The target is a TIGR03792 family protein from Cyanobacteriota.

Target sequence: MVIEWLKIKVAPEMREQYIQKDAEIWTAFLSEYPGFLGKEVWINPDNSTEVILVIRWANREAWKSVPSDRLAAIEQQFAQQLAGSYPIIEAGEYQVRKFPQS

Starting nanobody sequence: QVQLVETGGGLVQPGGSLRLSCTASGFTFSDRNMRWVRQAPGKGLEWLSGIYADGGYATYADSVKGRFTISRDNAKNTLYLQMNSLQPDDTAVYFCAASKFDTRYMPGISDEAIYWGQGTQVTVSS

Structure prediction before any mutation:
Amino acid sequence: MVIEWLKIKVAPEMREQYIQKDAEIWTAFLSEYPGFLGKEVWINPDNSTEVILVIRWANREAWKSVPSDRLAAIEQQFAQQLAGSYPIIEAGEYQVRKFPQS
Amino acid sequence: QVQLVETGGGLVQPGGSLRLSCTASGFTFSDRNMRWVRQAPGKGLEWLSGIYADGGYATYADSVKGRFTISRDNAKNTLYLQMNSLQPDDTAVYFCAASKFDTRYMPGISDEAIYWGQGTQVTVSS
Repeated sequence: MVIEWLKIKVAPEMREQYIQKDAEIWTAFLSEYPGFLGKEVWINPDNSTEVILVIRWANREAWKSVPSDRLAAIEQQFAQQLAGSYPIIEAGEYQVRKFPQS
Repeated sequence: QVQLVETGGGLVQPGGSLRLSCTASGFTFSDRNMRWVRQAPGKGLEWLSGIYADGGYATYADSVKGRFTISRDNAKNTLYLQMNSLQPDDTAVYFCAASKFDTRYMPGISDEAIYWGQGTQVTVSS
């Protein structure tokens, strides 16, 4: 299992709309791929300008296999439906080495 | 240390062609979305073209669509821009740029963090 971890900068007044549109557009799209294992969205209660996306993939190959033309279409759809700038300010790739027991 | 080095610029007559190359080092090239940007004399930066890390999709600004072709060779860590039907207003410094992050979320058109090359001069004149 590979974790794609992203920190996104948001305007505080847009954070909830960002999270909603991310679920409706990005998460819905990624859910069509068998290598997509799930996504969590984290917020910091003390910093309303950040959203963390935690995306779980079966492996790195599955993560990299989402076709570029489909990614471009979803990115355009998201940009059309949500005004503003949402830069990635930090990112990481992690491997799950041990899972919780039971 | 990240380095992007552009080559292949020069003087060309109107209607001519040039091929720019950008050699990358200091990061995993095959994991990064790439783009070309230019700056004409006395003007701001103009985005021209982007290509996804896998080379499977490319986008172009209207001003260059049909004349310029972006491509990449991940085995050689090299990005290319084939420029055809060049006009005097294509005169600019041309920059190669790489996304700082390996992600499938925002492929090279966004306001993400970017590594920049030093640029190569292209001059189109009679």

All structures here are computed rather than measured, so every effect on binding is a prediction.

## Round 1

In the nanobody, D54 hydrogen-bonds to target S68, D102 forms salt bridges with target R60 and K64, and Y105 rests against target L6, W26 and L53. Do D54S, D102T and Y105K leave predicted binding unchanged?

No, predicted binding goes down, and the variant has no reliable placement. Losing the salt bridges or putting lysine against a hydrophobic patch could be responsible.

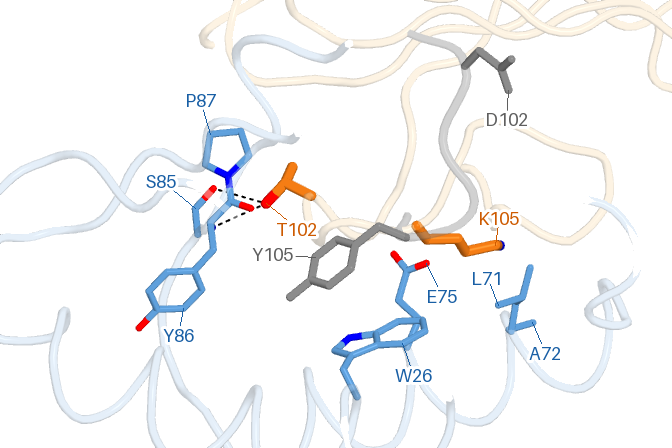
Y105K and D102T appear near target W26, L71 and E75, with old side chains gray, new ones orange and target residues blue. Each close-up shows one of several predicted models, with close polar atoms joined by dashes; a bond that most other predictions lack is treated as absent in the text.

## Round 2

Binder K100 has no steady contact, R104 meets target E4, W63, V66 and L71, and P107 grazes target E75. Would K100Q, R104G and P107F be expected to raise or lower binding relative to the start?

Neither; predicted binding stays about the same, and the starting design is retained. G104 and F107 only brush the target, while binder D54 and G56 gain contacts with target S68, perhaps offsetting the lost arginine.

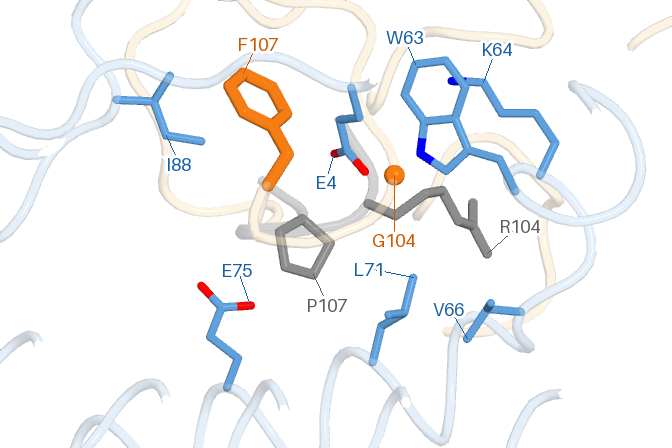
R104G and P107F are shown with target W63, L71 and I88.

## Round 3

Binder Y52 touches target S68, L71 and A72, F101 lies along target I88 to A91, and T103 contacts target E4 and I88. Is the Y52H, F101W, T103Y variant predicted to be worse at binding than the start?

Yes, it is predicted to be worse. No dependable pose emerges; the larger rings at 101 and 103 may crowd the target's strand.

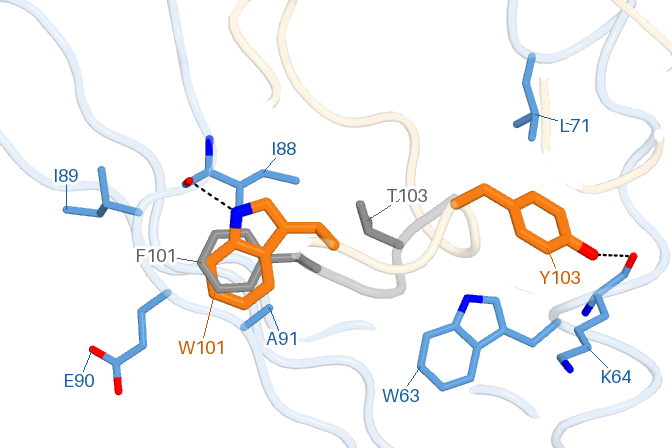
F101W and T103Y are shown with target W63 and I88 to A91.

## Round 4

Binder G56 skims target S68, and G108 has no lasting contact. Would the G56L, G108Q variant be expected to bind less well than the start?

No; better binding is predicted, and both mutations are carried forward. L56 packs against target P67, Q108 lightly touches target P87 and I88, and binder D54 gains packing with target S68. Replacing glycines may both add contact surface and steady the loops.

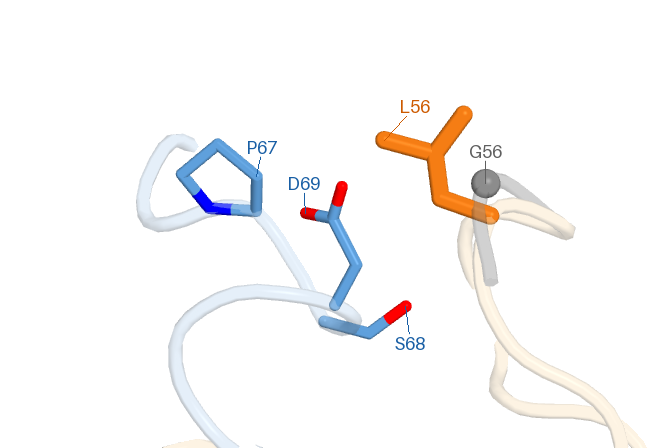
G56L is shown with target P67, S68 and D69.

## Round 5

Binder Y57 contacts target S68, D69, A72 and Q76, while R104 meets target E4, W63, K64 and L71. Do Y57R and R104F disrupt modelled association with the target?

Yes, predicted association is severely disrupted, leaving no convincing pose. Arginine may lack the flat face that Y57 lays on the helix, and a rigid ring may fit poorly at 104.

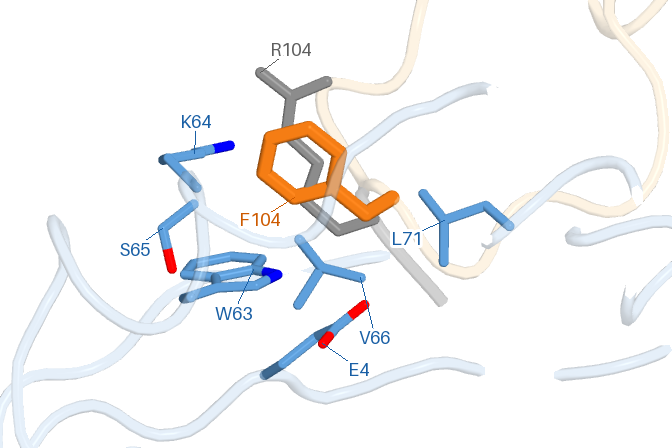
R104F is shown with target E4, W63, K64 and L71.

## Round 6

Binder L56 sits against target P67, S99 has no stable contact, and M106 grazes target W26 and I88. Do L56G, S99A and M106V leave predicted binding unchanged?

No, computed binding goes down, and the pose is uncertain. Removing the leucine's packing is a plausible cause, though branched valine could also distort CDR3, the third binding loop.

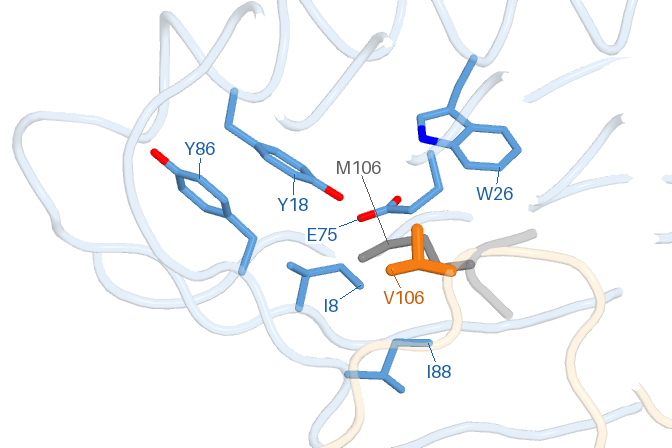
M106V is shown with target W26, E75 and I88.

## Round 7

Binder Y52 touches target S68; Y105 packs against target L6, W26, L53 and I55 and hydrogen-bonds to target D22 and K39. Relative to the best design so far, would Y52I and Y105D be expected to raise or lower binding?

Lower it, most likely by a lot. No reliable pose is found. A short, charged aspartate probably cannot replace a ring among hydrophobic side chains, especially near acidic target D22.

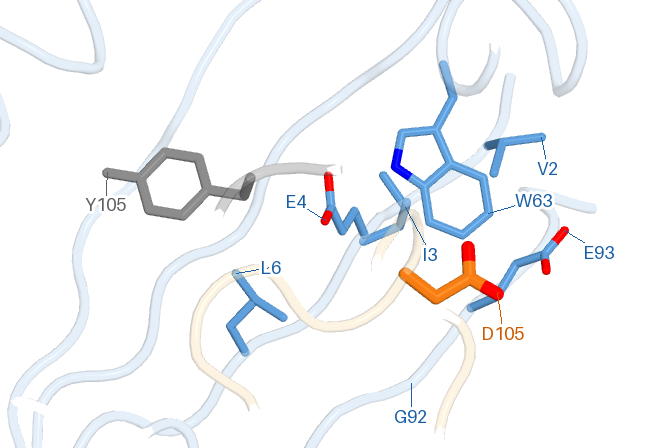
Y105D is shown near target E4, L6 and W63, with the variant laid onto the earlier pose.

## Round 8

Binder P107 brushes target W26 and E75, while A113 and I114 make no steady contact. Is the P107Y, A113S, I114L variant computed to be worse at binding than the best design so far?

No, it is predicted to be far better, and all three mutations are kept. The pose shifts: the backbones of binder M106 and Y107 hydrogen-bond to target E75, Y105 and Y107 pack against it, and S113 grazes target I88 and I89. Binder D54 and L56 lose contacts with target S68 and P67. Proline has no backbone NH to donate, so replacing it plausibly helps the loop grip the glutamate.

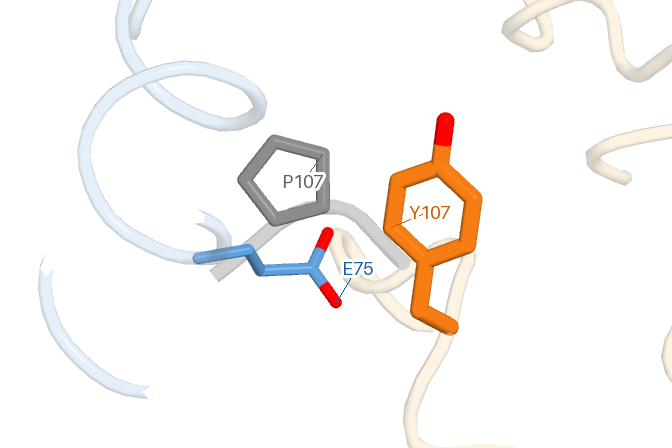
P107Y is shown beside target E75, with the earlier binder laid onto the variant's pose.

## Round 9

Binder R104 lies against target W63 and L71, and Y107 against target E75. Would the R104Y, Y107M variant be expected to bind less well than the best design so far?

Yes, much weaker binding is predicted. Y104 touches target E4, W57, W63 and L71, and M107 keeps its backbone bond to target E75. However, packing around that glutamate and its bond to binder M106 disappear, which probably outweighs the new ring's contacts.

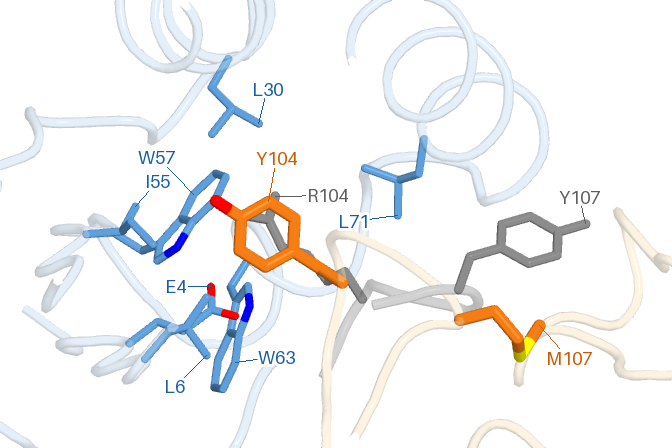
R104Y and Y107M are shown with target E4, W57, W63 and L71.

## Round 10

Binder Y52 rests on target S68 and A72, while T103 now lacks a steady contact. Do Y52N and T103V disrupt predicted association?

Yes, modelled association is badly disrupted, with no trustworthy placement. Asparagine may be too small to cover the helix, and valine may alter the shape of CDR3.

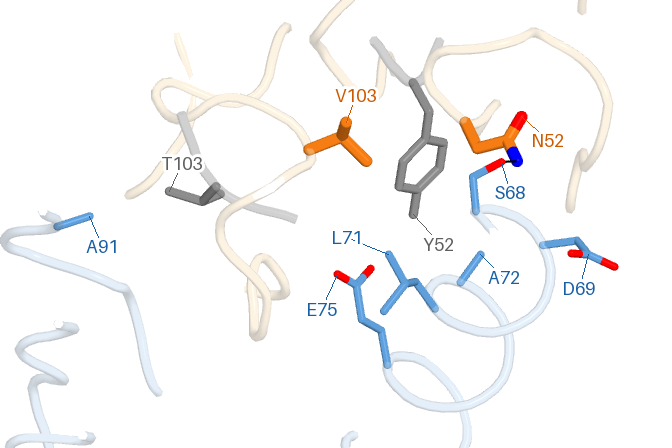
Y52N and T103V are shown with target S68, A72 and A91.

## Round 11

Binder D31 forms a salt bridge with target R60; A58 and S99 have no regular target partners. Do D31Q, A58S and S99A leave computed binding unchanged?

No, predicted binding goes up, making this the best design so far. Q31 only grazes target R60, and S58 and A99 still lack steady contacts. Elsewhere, binder S110 and S113 gain hydrogen bonds to the backbone of target I88 and I89. A subtle resettling of CDR3 may more than repay the lost salt bridge.

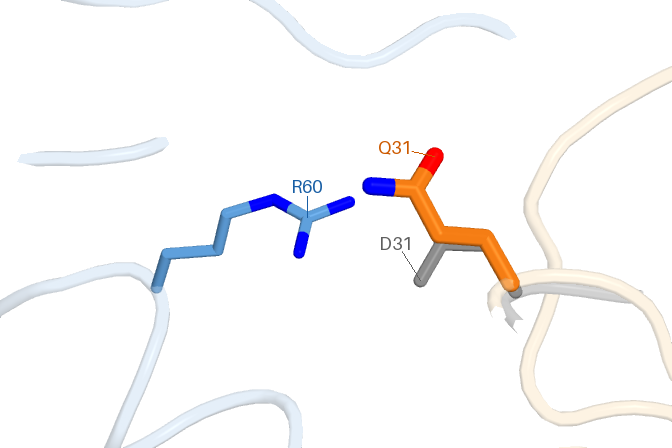
D31Q is shown with target R60.

## Round 12

Binder Y52 covers target S68 and A72, and Y105 nestles among target L6, W26, E75 and I88. Would Y52R and Y105R be expected to raise or lower binding?

Lower it sharply, most likely. R52 hydrogen-bonds to target S68 but leaves target A72, while R105 keeps the tyrosine's partners but approaches positively charged target K39. Binder S110 and S113 lose their recently gained bonds, suggesting a looser hold on the strand.

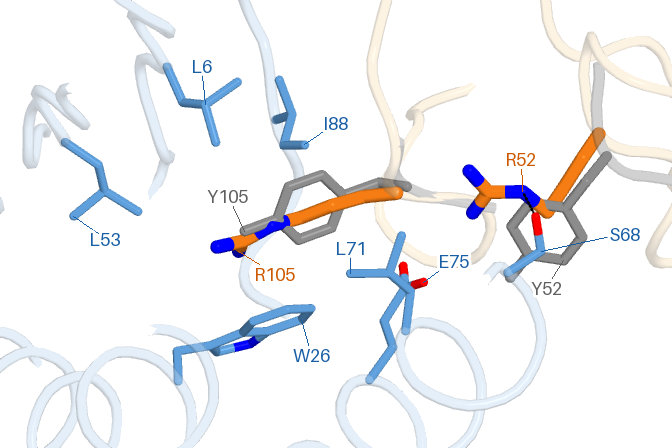
Y105R and Y52R are shown with target L6, W26, S68 and E75.

## Round 13

Binder S58 has no steady contact, R104 hydrogen-bonds to target S68 and the backbone of target W63, K64 and V66, and Y107 contacts target E75 and Q76. Is the S58M, R104G, Y107F variant predicted to be worse at binding than the best design so far?

Yes, it is computed to be far worse, with no settled pose. Glycine cannot supply the arginine's side-chain bonds. R104G is tolerated in round 2, so that network may matter more now, or the accompanying mutations may contribute.

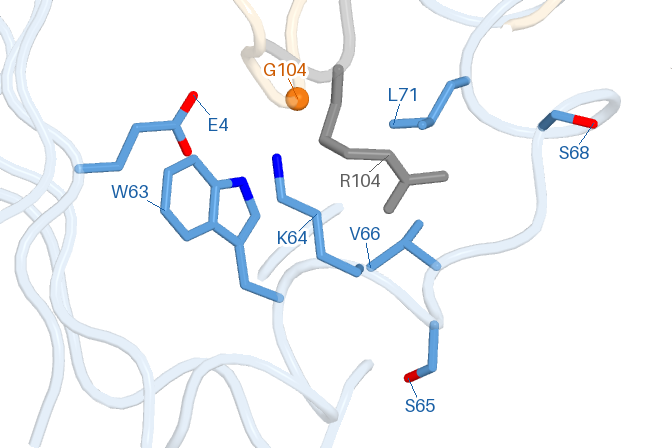
R104G is shown with target W63, K64, V66 and S68.

## Round 14

Binder Y105 touches target L6, W26, E75 and I88, and I109 also meets target I88. Would the Y105R, I109M variant be expected to bind less well?

No, comparable binding is predicted, and neither mutation is kept. R105 retains target W26, E75 and I88, M109 retains target I88, and binder Q108 gains a hydrogen bond to target Y18. Arginine's long chain apparently can stand in here, which points toward Y52R, or the combination, as the problem in round 12.

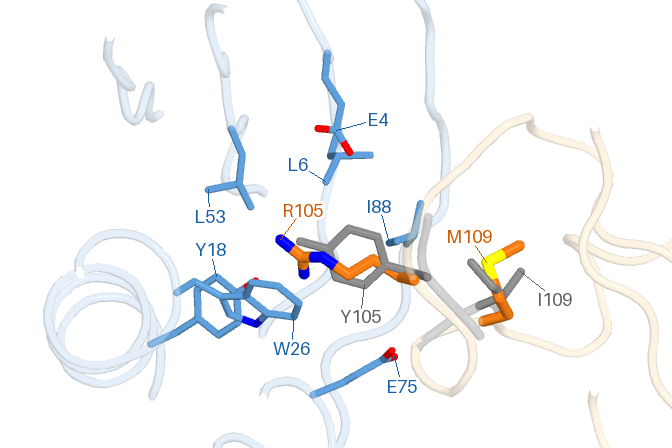
Y105R and I109M are shown with target Y18, W26, E75 and I88.

## Round 15

Binder Y57 lies on target S68, D69 and A72, R104 on target W63, K64 and L71, and S110 bonds to the backbone of target I88. Do Y57H, R104Y and S110K disrupt modelled association?

Yes, predicted association suffers greatly, and no clear pose remains. Tyrosine probably cannot reproduce the arginine's hydrogen bonds, and lysine may be too long for the serine's place beside the strand.

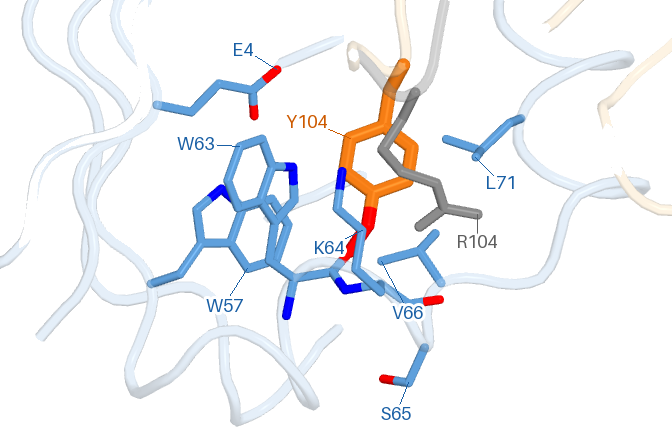
R104Y is shown with target W63, K64, V66 and L71.

## Round 16

Binder Y57 touches target S68, D69 and A72, D102 pairs with target R60 and K64, and Y107 meets target E75 and Q76. Do Y57F, D102P and Y107F leave predicted binding unchanged?

No, modelled binding goes down. Both phenylalanines preserve the tyrosines' contacts, whereas P102 merely brushes target A91. The missing salt bridges are the likeliest cause, although binder S110 also loses a backbone bond to target I88.

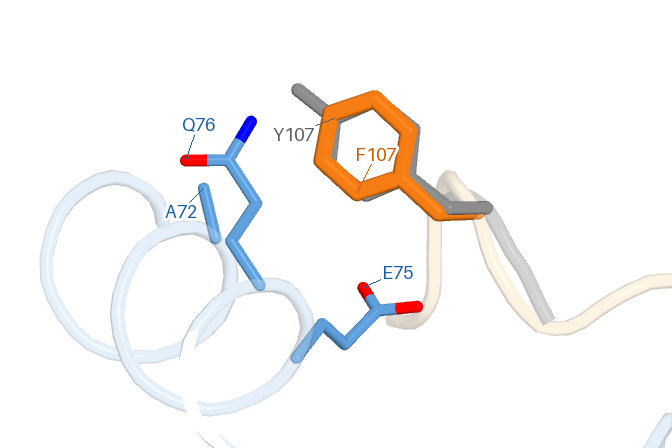
Y107F is shown with target A72, E75 and Q76.

## Round 17

Binder Q31 grazes target R60, Y107 contacts target E75 and Q76, and Q108 hydrogen-bonds to target E75, Y86 and I88. Would the reversions Q31D, Y107P and Q108G be expected to raise or lower binding?

Lower it substantially, most likely. The pose shifts and D31 regains its salt bridge with target R60, but P107 and G108 hold no steady contacts, and binder M106 releases target E75. The restored charge pair seems to be worth much less than this stretch of CDR3.

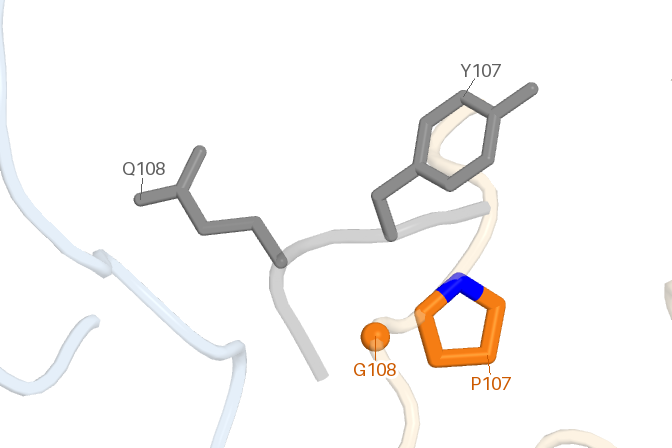
Q108G and Y107P are shown with the earlier binder laid onto the variant's pose and no target residue close enough to draw.

## Round 18

Binder F101 lies across target I88, E90 and A91, while the M106 and Y107 backbones bond to target E75. Is the F101L, M106H, Y107S variant computed to be worse at binding than the best design so far?

Yes, it is predicted to be far worse and cannot be placed reliably. The backbone bonds remain chemically possible, so the loss of aromatic packing at 101 and 107 is a reasonable suspect.

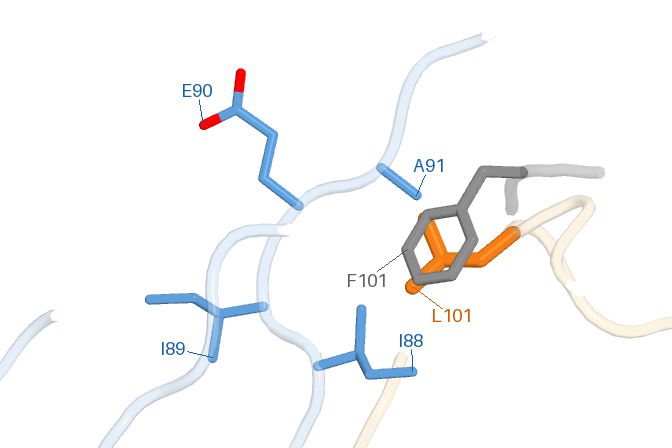
F101L is shown with target I88 to A91.

## Round 19

Binder Y107 rests against target E75 and Q76, and Q108 both packs and hydrogen-bonds with target Y86 and I88. Would the Y107F, Q108R variant be expected to bind less well than the best design so far?

Yes, weaker binding is predicted. Both positions keep their backbone bonds, and R108 reaches target Y18 and W26, but contacts with target Q76 and Y86 vanish. Glutamine may suit this spot better, though its effect cannot be separated from that of the tyrosine hydroxyl.

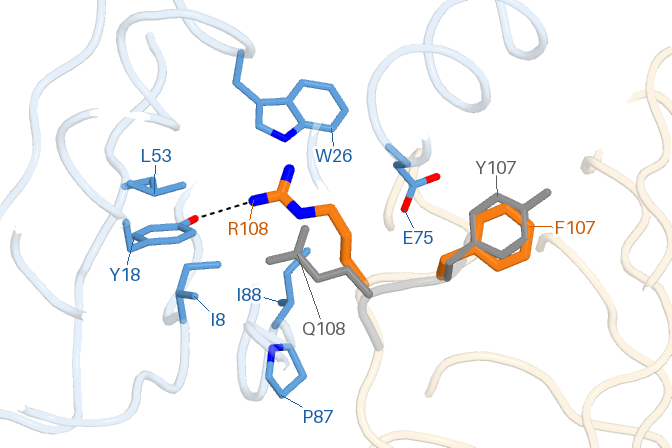
Q108R and Y107F are shown with target Y18, W26, E75 and I88.

## What does this target want from a binder?

The best design overall comes from round 11 and is predicted to bind far better than the start. It carries D31Q, G56L, A58S, S99A, P107Y, G108Q, A113S and I114L.

Final sequence: QVQLVETGGGLVQPGGSLRLSCTASGFTFSQRNMRWVRQAPGKGLEWLSGIYADGLYSTYADSVKGRFTISRDNAKNTLYLQMNSLQPDDTAVYFCAAAKFDTRYMYQISDESLYWGQGTQVTVSS

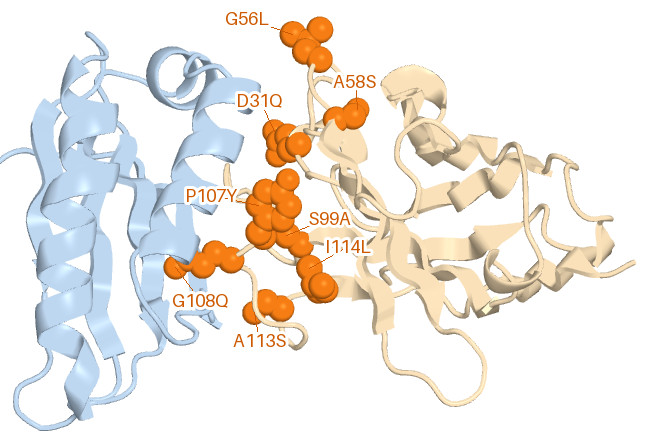
The final complex is shown with the target pale blue, the binder pale orange and side chains that differ from the start as orange spheres.

The predictions favor a CDR3 whose backbone at 106 to 108 hydrogen-bonds to target E75, with tyrosine at 107 and glutamine at 108. Small polar residues at binder 110 and 113 bond to the backbone of target I88 and I89, and hydrophobic F101 and I109 cover the same strand. Binder 102 is best left acidic, facing target R60 and K64, and 104 as arginine, bonding to the target backbone around W63. Binder 105 suits a large side chain against target W26 and I88: tyrosine, or arginine in one combination. In CDR2, tyrosines at 52 and 57 cover the target helix around S68 and A72.

The predictions argue against restoring proline at 107 with glycine at 108, replacing Y52 or F101, putting a ring at 104 or aspartate at 105, and removing the charge at 102. Because the mutations all come in groups, each of these preferences is an inference.